Client: The target is a small ubiquitin-related modifier from Anthemideae: MKPVKSEDKKPFGNQSVHINLKVKSQDGMEVSFRIKRNTKLQTLINEYCDKQSKETKGSVILLNGDHFSAEKTPDELEMEDGDEIEFMLHMDGGGGRSSWI

The starting nanobody, numbered sequentially, is: QVQLVESGGGLVQAGGSLRLACIASGRTSGIYEMAWFRQAPGKEREFVAAILAYGSRTYYGESVKGRFTISRDNAKNTVYLQMNRLKPEDTAVYFCAASTTLSDGNLSESDYDFWGQGTQVTVSS

Modelled complex:
């Protein structure tokens, strides 16, 4: 494991190694995370759900109003510090699993 | 604001087992990852194992994989390290550490914000 530079040793701009993200639920509650930029977002979402006693099954996770792959990292999604992820319960729709419409 | 206290170290014969505990106190709600590190005399501190604070995912150093198990009891604010089939090369001071940064097992030593004082484990042949 390589050490991450301390604040005393950081070149200015090294903050790209970590990112602060917010996860917001439908009721407006927020949980903030400091996360490495090379960490899959699935890890963050799983920890959020475990911390909040929520299930991941049937949920919708949005970045800037769009679906995203939780197998991607903040680097791969080009996320910025302070970005918000919306956690929403799956909305029941008629017609089974393809209820996009 | 977070204190970590290790216990359970001691002297054990090669092939034996030992269980370490790390009790966390203070403002622990911001801790997302906890780990064990070890340092033998004259050597650099070495990663041993880590566990996510809320989920069940665990991570192990190559030299201990299959022999050591990290676990957590959140009701007691305690992380455990079960060490089996101990070898003389496992002799070290074992440190508990905690981080406010979430990763998928990719934290470096410098990402751990809080450290215990360590507990000695000595494995005799």
């Amino acid at each position: 494991m390589k050490p991450v530079k301390s604040e005393d040793k950081k070149p200015f701009g090294n903050q790209s190694v970590h990112i602060n993200l917010k996860v917001k639920s439908q009721d407006g509650m927020e949980v903030s995370f400091r996360i490495k930029r090379n960490t899959k977002l699935q890890t963050l979402i799983n920890e959020y759900c475990d911390k909040q006693s929520k299930e991941t099954k049937g949920s919708v996770i949005l970045l800037n109003g769009d679906h995203f792959s939780a197998e991607k990292t903040p680097d791969e999604l080009e996320m910025e510090d302070g970005d918000e992820i919306e956690f929403m319960l799956h909305m029941d729709g008629g017609g089974g699993r393809s209820s996009w419409i | 604001q977070v204190q970590l206290v290790e216990s359970g170290g001691g002297l054990v014969q090669a092939g034996g087992s030992l269980r370490l505990a790390c009790i966390a106190s203070g403002r622990t709600s911001g801790i997302y990852e906890m780990a064990w590190f070890r340092q033998a005399p004259g050597k650099e501190r070495e990663f041993v194992a880590a566990i996510l604070a809320y989920g069940s995912r665990t991570y192990y150093g190559e030299s201990v994989k299959g022999r050591f198990t990290i676990s957590r009891d959140n009701a007691k604010n305690t992380v455990y390290l079960q060490m089996n089939r101990l070898k003389p090369e496992d002799t070290a001071v074992y440190f508990c550490a905690a981080s406010t940064t979430l990763s998928d097992g990719n934290l470096s030593e410098s990402d751990y914000d809080f450290w215990g004082q360590g507990t000695q484990v000595t494995v005799s042949s």

Consultant: All structures and binding changes here are computed, not measured.

Client: What is the expected effect of Y32Q/N106S? In the binder's CDR1, Y32 packs on target F33 and hydrogen-bonds to K51 and the S32 backbone. In CDR3, N106 grazes target K36 and N38.

Consultant: It is expected to enhance binding, and becomes the running best. Q32 keeps only the F33 contact, while the S106 backbone bonds to K36 and binder D104 settles against target T39. Better CDR3 seating may outweigh the lost CDR1 bonds, but neither substitution is tested alone.

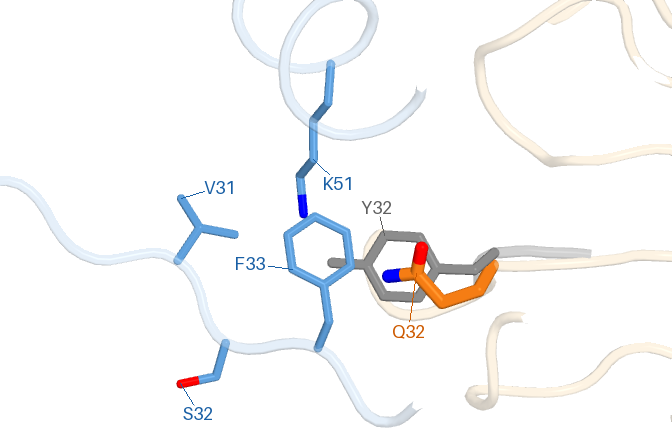
Y32Q near target S32, F33 and K51, with the old side chain gray, the new orange and target residues blue. Throughout, dashed lines are the polar contacts of just the one model drawn; the text counts only contacts that most of the models share.

Client: Describe the predicted consequence of S29Y/D104Q. Binder S29, in CDR1, brushes target K51. D104, in CDR3, rests on T39 and hydrogen-bonds to T43 and the K40 backbone.

Consultant: A steep decline. No reliable pose emerges. Glutamine may be too long for aspartate's bonds, though the tyrosine could also contribute.

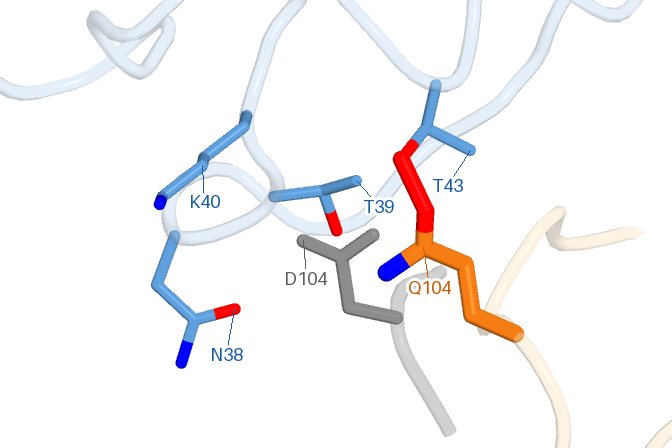
D104Q beside target T39, K40 and T43.

Client: What verdict would you give L102T/D104G? Besides D104, this replaces CDR3's L102, which pairs backbones with target R34 and K36 and packs against I35, T43, L44 and E47.

Consultant: Strongly unfavourable; predicted binding plunges, with no dependable pose. Threonine probably underfills the site between the target's strand and helix, and glycine lacks aspartate's bonding side chain.

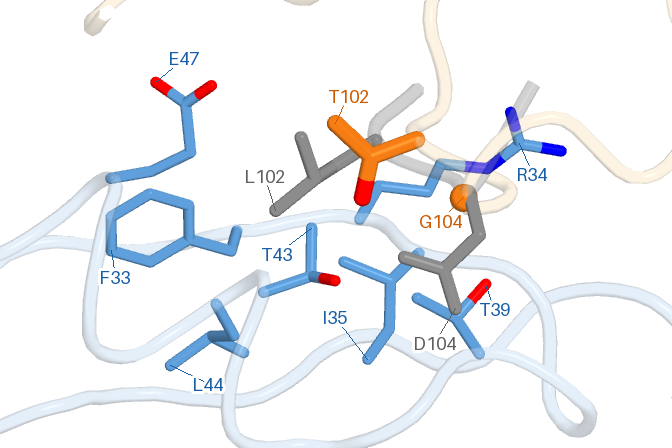
L102T/D104G with target I35, T39, T43 and L44.

Client: What happens with D111T? This CDR3 aspartate forms a salt bridge with target K36 and a hydrogen bond with H18.

Consultant: Modelled binding gets far weaker, and the binder cannot be placed confidently. Threonine is shorter and neutral, so losing the charge pair is the likely cause.

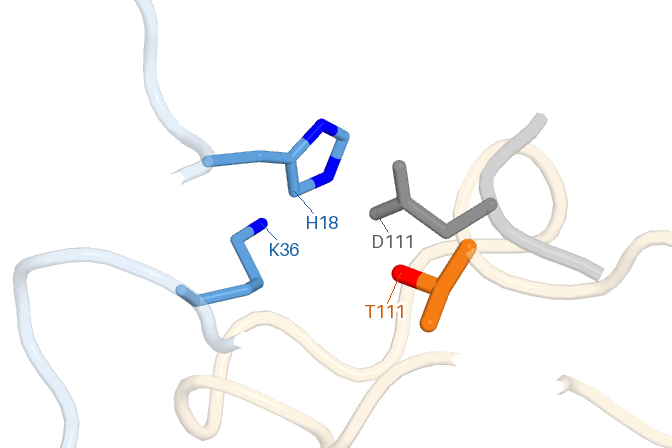
D111T overlaid on the earlier pose, by target H18 and K36.

Client: What should I expect from T100E in CDR3, where the threonine only skims target R34?

Consultant: Essentially no predicted effect, so it is not kept. Glutamate also only skims R34: a nearby opposite charge does not guarantee a salt bridge.

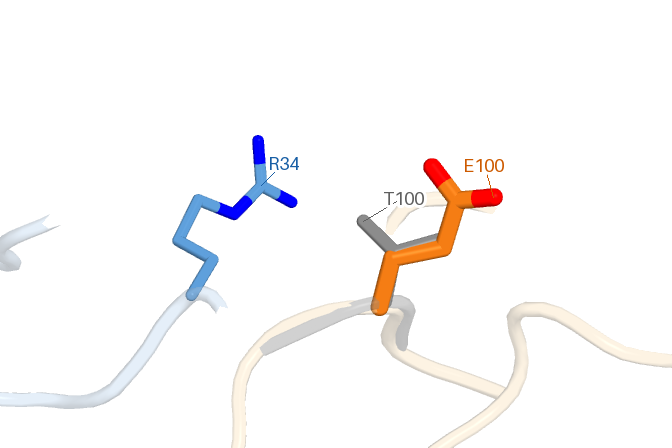
T100E near target R34.

Client: Sum up the change from Y54F. This CDR2 tyrosine lies on the target helix at D50 and K51, its backbone bonded to E47.

Consultant: Practically none is predicted, and tyrosine stays. Phenylalanine makes the same contacts, suggesting the hydroxyl is dispensable here.

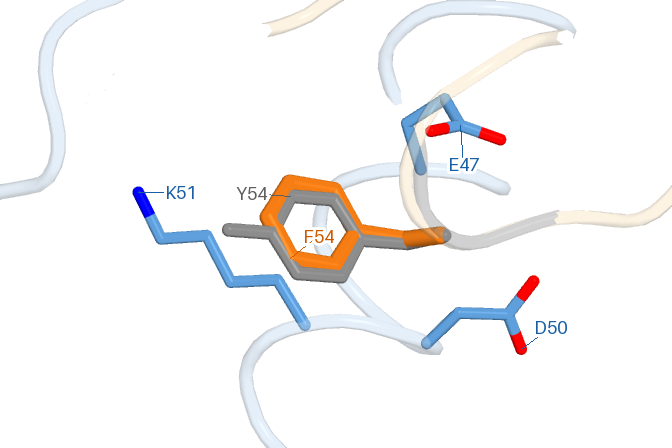
Y54F against target E47, D50 and K51.

Client: Your verdict on S103T/S106R in CDR3? S103 packs against target K36, and the S106 backbone bonds to it.

Consultant: Unfavourable; computed binding goes down. T103 still meets K36 and R106 bonds to the target's N38 backbone, but binder L107 leaves K36 and D111 loses its H18 bond. The larger side chains may shift the loop.

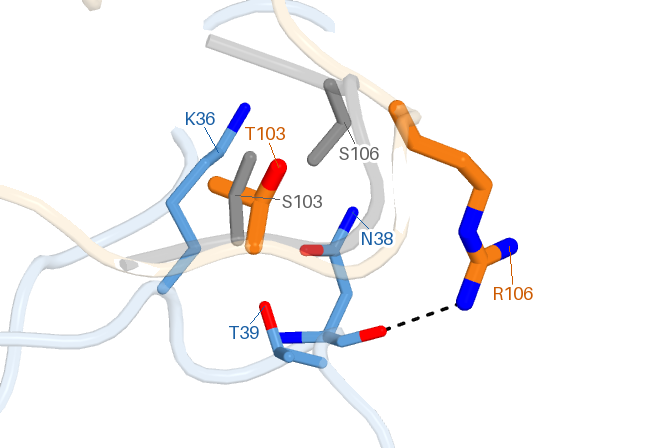
S103T/S106R around target K36, N38 and T39.

Client: What happens if we go with G55T? This CDR2 glycine offers just a backbone hydrogen bond to target E47.

Consultant: Predicted binding improves, giving a new running best. Threonine keeps that bond, adds a side-chain bond to E47 and packs against N46, E47 and D50, while binder Y54 gains contact with E47. Fuller coverage of this polar helix face plausibly explains the gain.

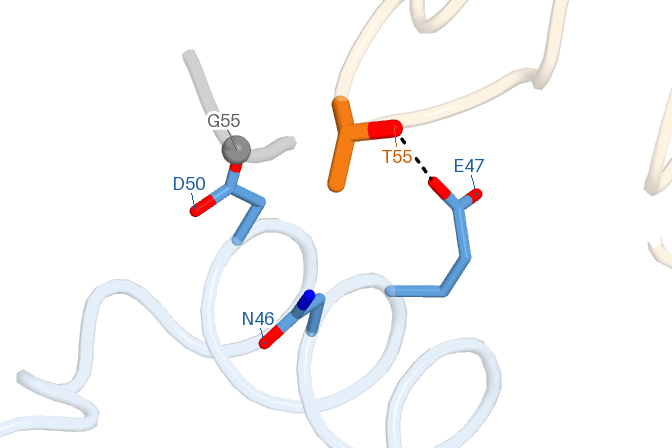
G55T beside target N46, E47 and D50.

Client: What is the expected effect of Q32Y/T55Y? Binder Q32 rests on target F33, and T55 holds those helix contacts.

Consultant: Little or none, so the running best stands. Y32 recovers its bonds to target S32 and K51, while Y55 retains only N46 packing and the backbone bond to E47. Binder T101 also loses its bond to target R34. Gains and losses may cancel.

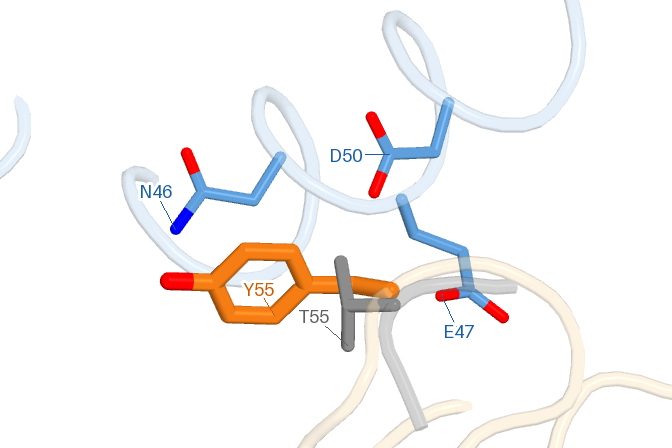
T55Y beside target N46, E47 and D50.

Client: Briefly, what change comes from S56F in CDR2? The serine hardly reaches target E47.

Consultant: None to speak of in the model, and it is dropped. The ring hardly reaches E47 either, so its bulk apparently goes unused.

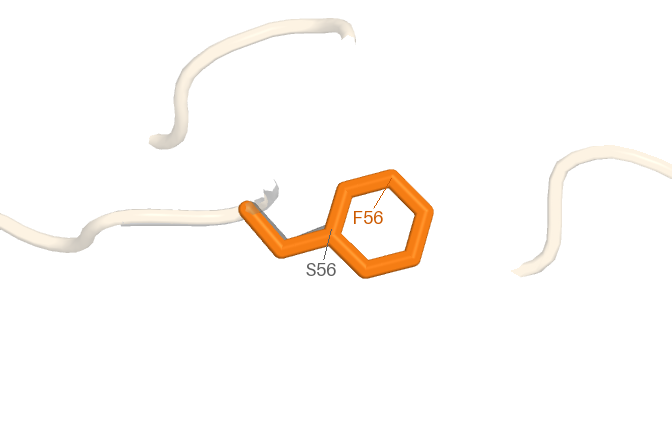
S56F, with the old binder overlaid on the new pose and no target residue close enough to draw.

Client: How do you judge L102F/S103V? Binder L102 sits against target I35, T43, L44 and E47, while S103 now only brushes K36, T39 and T43.

Consultant: Very unfavourable; predicted binding falls sharply and no convincing pose remains. The ring may crowd leucine's site, or valine may distort the loop.

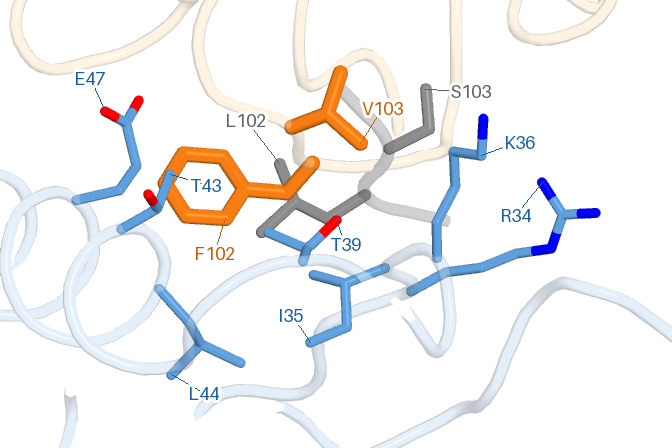
L102F/S103V among target I35, K36, T43 and L44.

Client: What happens with L102P alone, given that leucine's packing and its backbone pairing with target R34 and K36?

Consultant: Binding is predicted to get much weaker, without a trustworthy pose. Proline has no backbone NH and cannot reach as far as leucine, so it probably spoils both pairing and packing.

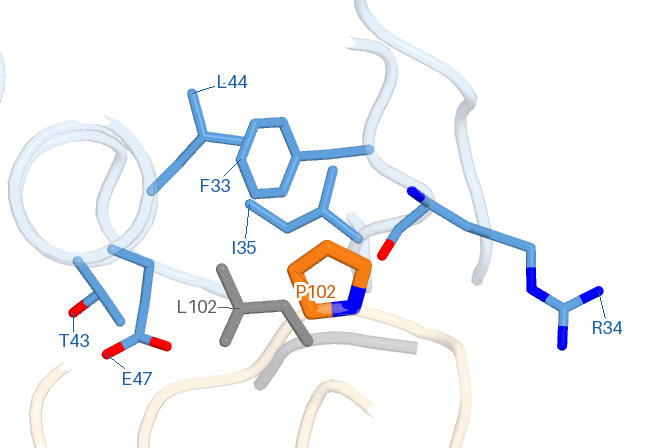
L102P overlaid on the earlier pose, near target R34, I35 and L44.

Client: What do you expect from S103E, replacing the binder serine that lightly contacts target K36, T39 and T43?

Consultant: It is expected to diminish binding. Glutamate gains a salt bridge to K36 and a bond to H18, but binder L102 loses its backbone bond to K36, and D104 its bond to K40. The new charge pair seems to pull the loop off more valuable contacts.

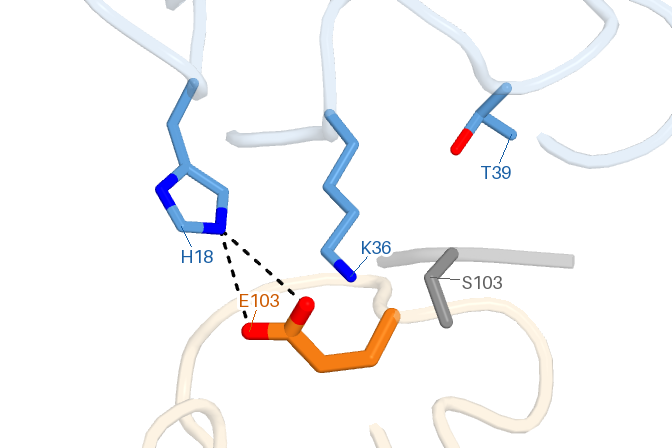
S103E with target H18, K36 and T39.

Client: T55I/S108D? Binder T55 packs along the target helix and bonds to E47; S108, in CDR3, has no lasting contact.

Consultant: A large predicted decline. I55 merely packs on E47, D108 grazes K36, and binder Q32 and L52 lose their packing. A branched, wholly nonpolar side chain may suit this polar spot poorly, but D108 could share the blame.

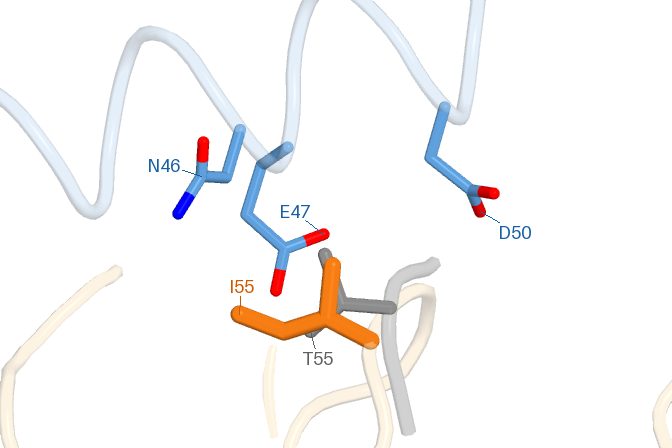
T55I near target N46, E47 and D50.

Client: What verdict does Q32S/T55S get? Binder Q32 lies on target F33, and T55 against N46, E47 and D50.

Consultant: Neutral; computed binding is about flat, so neither is kept. S32 on the binder only brushes E47, and S55 loses the packing but keeps both E47 bonds. Those bonds may suffice.

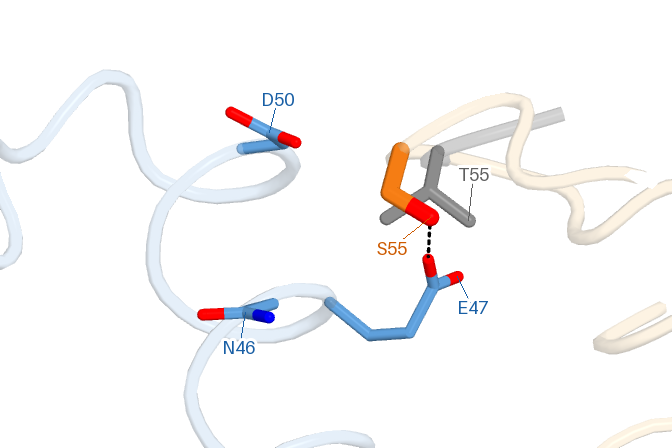
T55S near target N46, E47 and D50.

Client: What happens with S56G/L107R? Binder S56 skims target E47, and L107, in CDR3, now has no persistent contact.

Consultant: Modelled binding improves, and this becomes the running best. Neither new residue engages the target any further, so their own contacts don't explain it. The effect may be indirect: binder L102 gains a backbone bond to target T39, and D104 packs on T43.

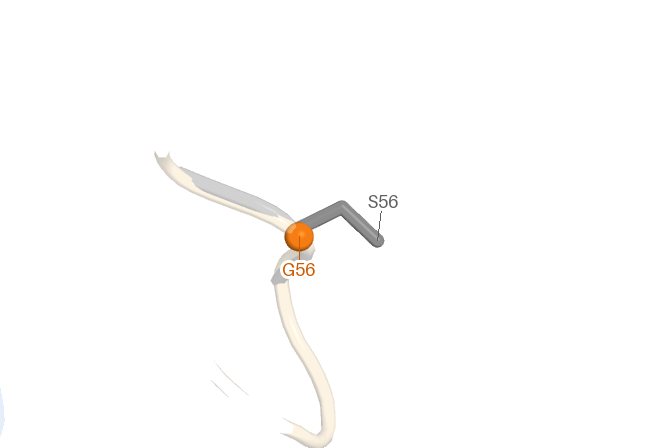
S56G, with no target residue near enough to show.

Client: What is the expected effect of D104G alone? This binder aspartate packs on target T39 and T43 and bonds to T43 and the K40 backbone.

Consultant: Binding is expected to diminish greatly, with no credible pose. The short carboxylate probably fastens CDR3 where the target's loop enters its helix, which glycine cannot do.

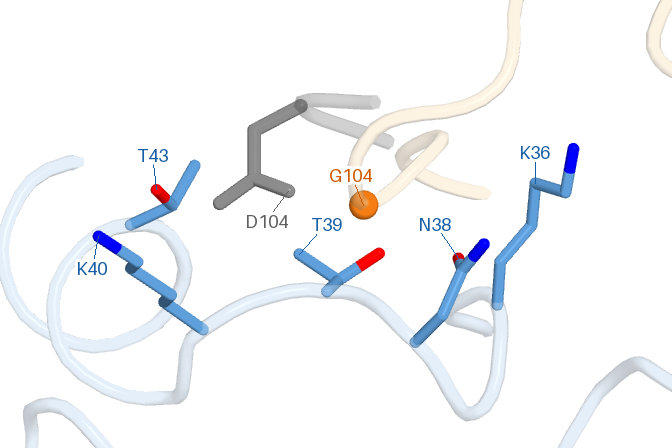
D104G overlaid on the earlier pose, by target T39, K40 and T43.

Client: Describe the consequence of D104I/S106N. Binder D104 has those same contacts, and S106 now only grazes target K36.

Consultant: A severe predicted decline, leaving the pose uncertain. Isoleucine's side chain cannot hydrogen-bond, making it the likelier cause, since N106 was present in the starting design.

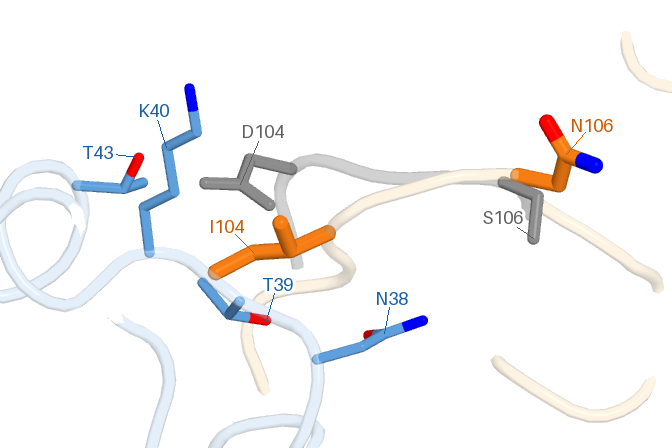
D104I/S106N overlaid on the earlier pose, near target N38, T39, K40 and T43.

Client: Which design is best overall?

Consultant: The one carrying Y32Q/G55T/S56G/N106S/L107R. It is predicted to bind far better than the start, though its modelled interface is only moderately certain. Its sequence is: QVQLVESGGGLVQAGGSLRLACIASGRTSGIQEMAWFRQAPGKEREFVAAILAYTGRTYYGESVKGRFTISRDNAKNTVYLQMNRLKPEDTAVYFCAASTTLSDGSRSESDYDFWGQGTQVTVSS

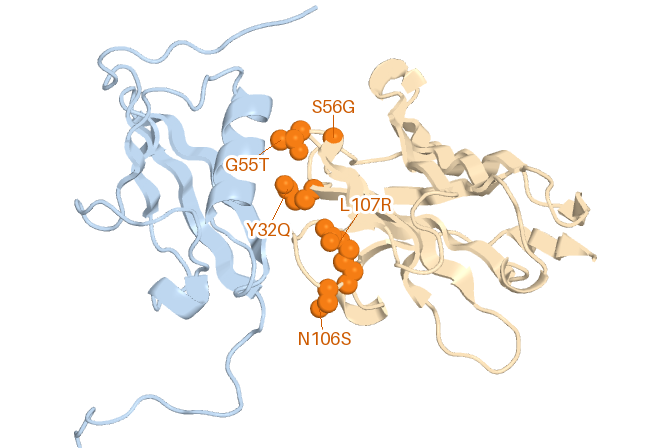
The final complex, with the target pale blue, the binder pale orange and changed side chains as orange spheres.

Client: What does this target want from a binder?

Consultant: The predictions favor a CDR3 that pairs with the target's R34–K36 strand. Binder T101 lies along it, leucine at 102 fits between I35 and the helix, aspartate at 104 bonds to K40 and T43, and aspartate at 111 pairs with K36. Every design replacing L102, D104 or D111 fares far worse, and serine looks safest at 103.

Against the helix at N46, E47, D50 and K51, they favor an aromatic ring at binder 54, where tyrosine and phenylalanine both serve, and threonine at 55. Serine or tyrosine at 55 holds level in combination, while binder 32, 56 and 100 appear tolerant. Avoid proline at 102, be wary of isoleucine at 55, and distrust new charge pairs that cost existing backbone bonds.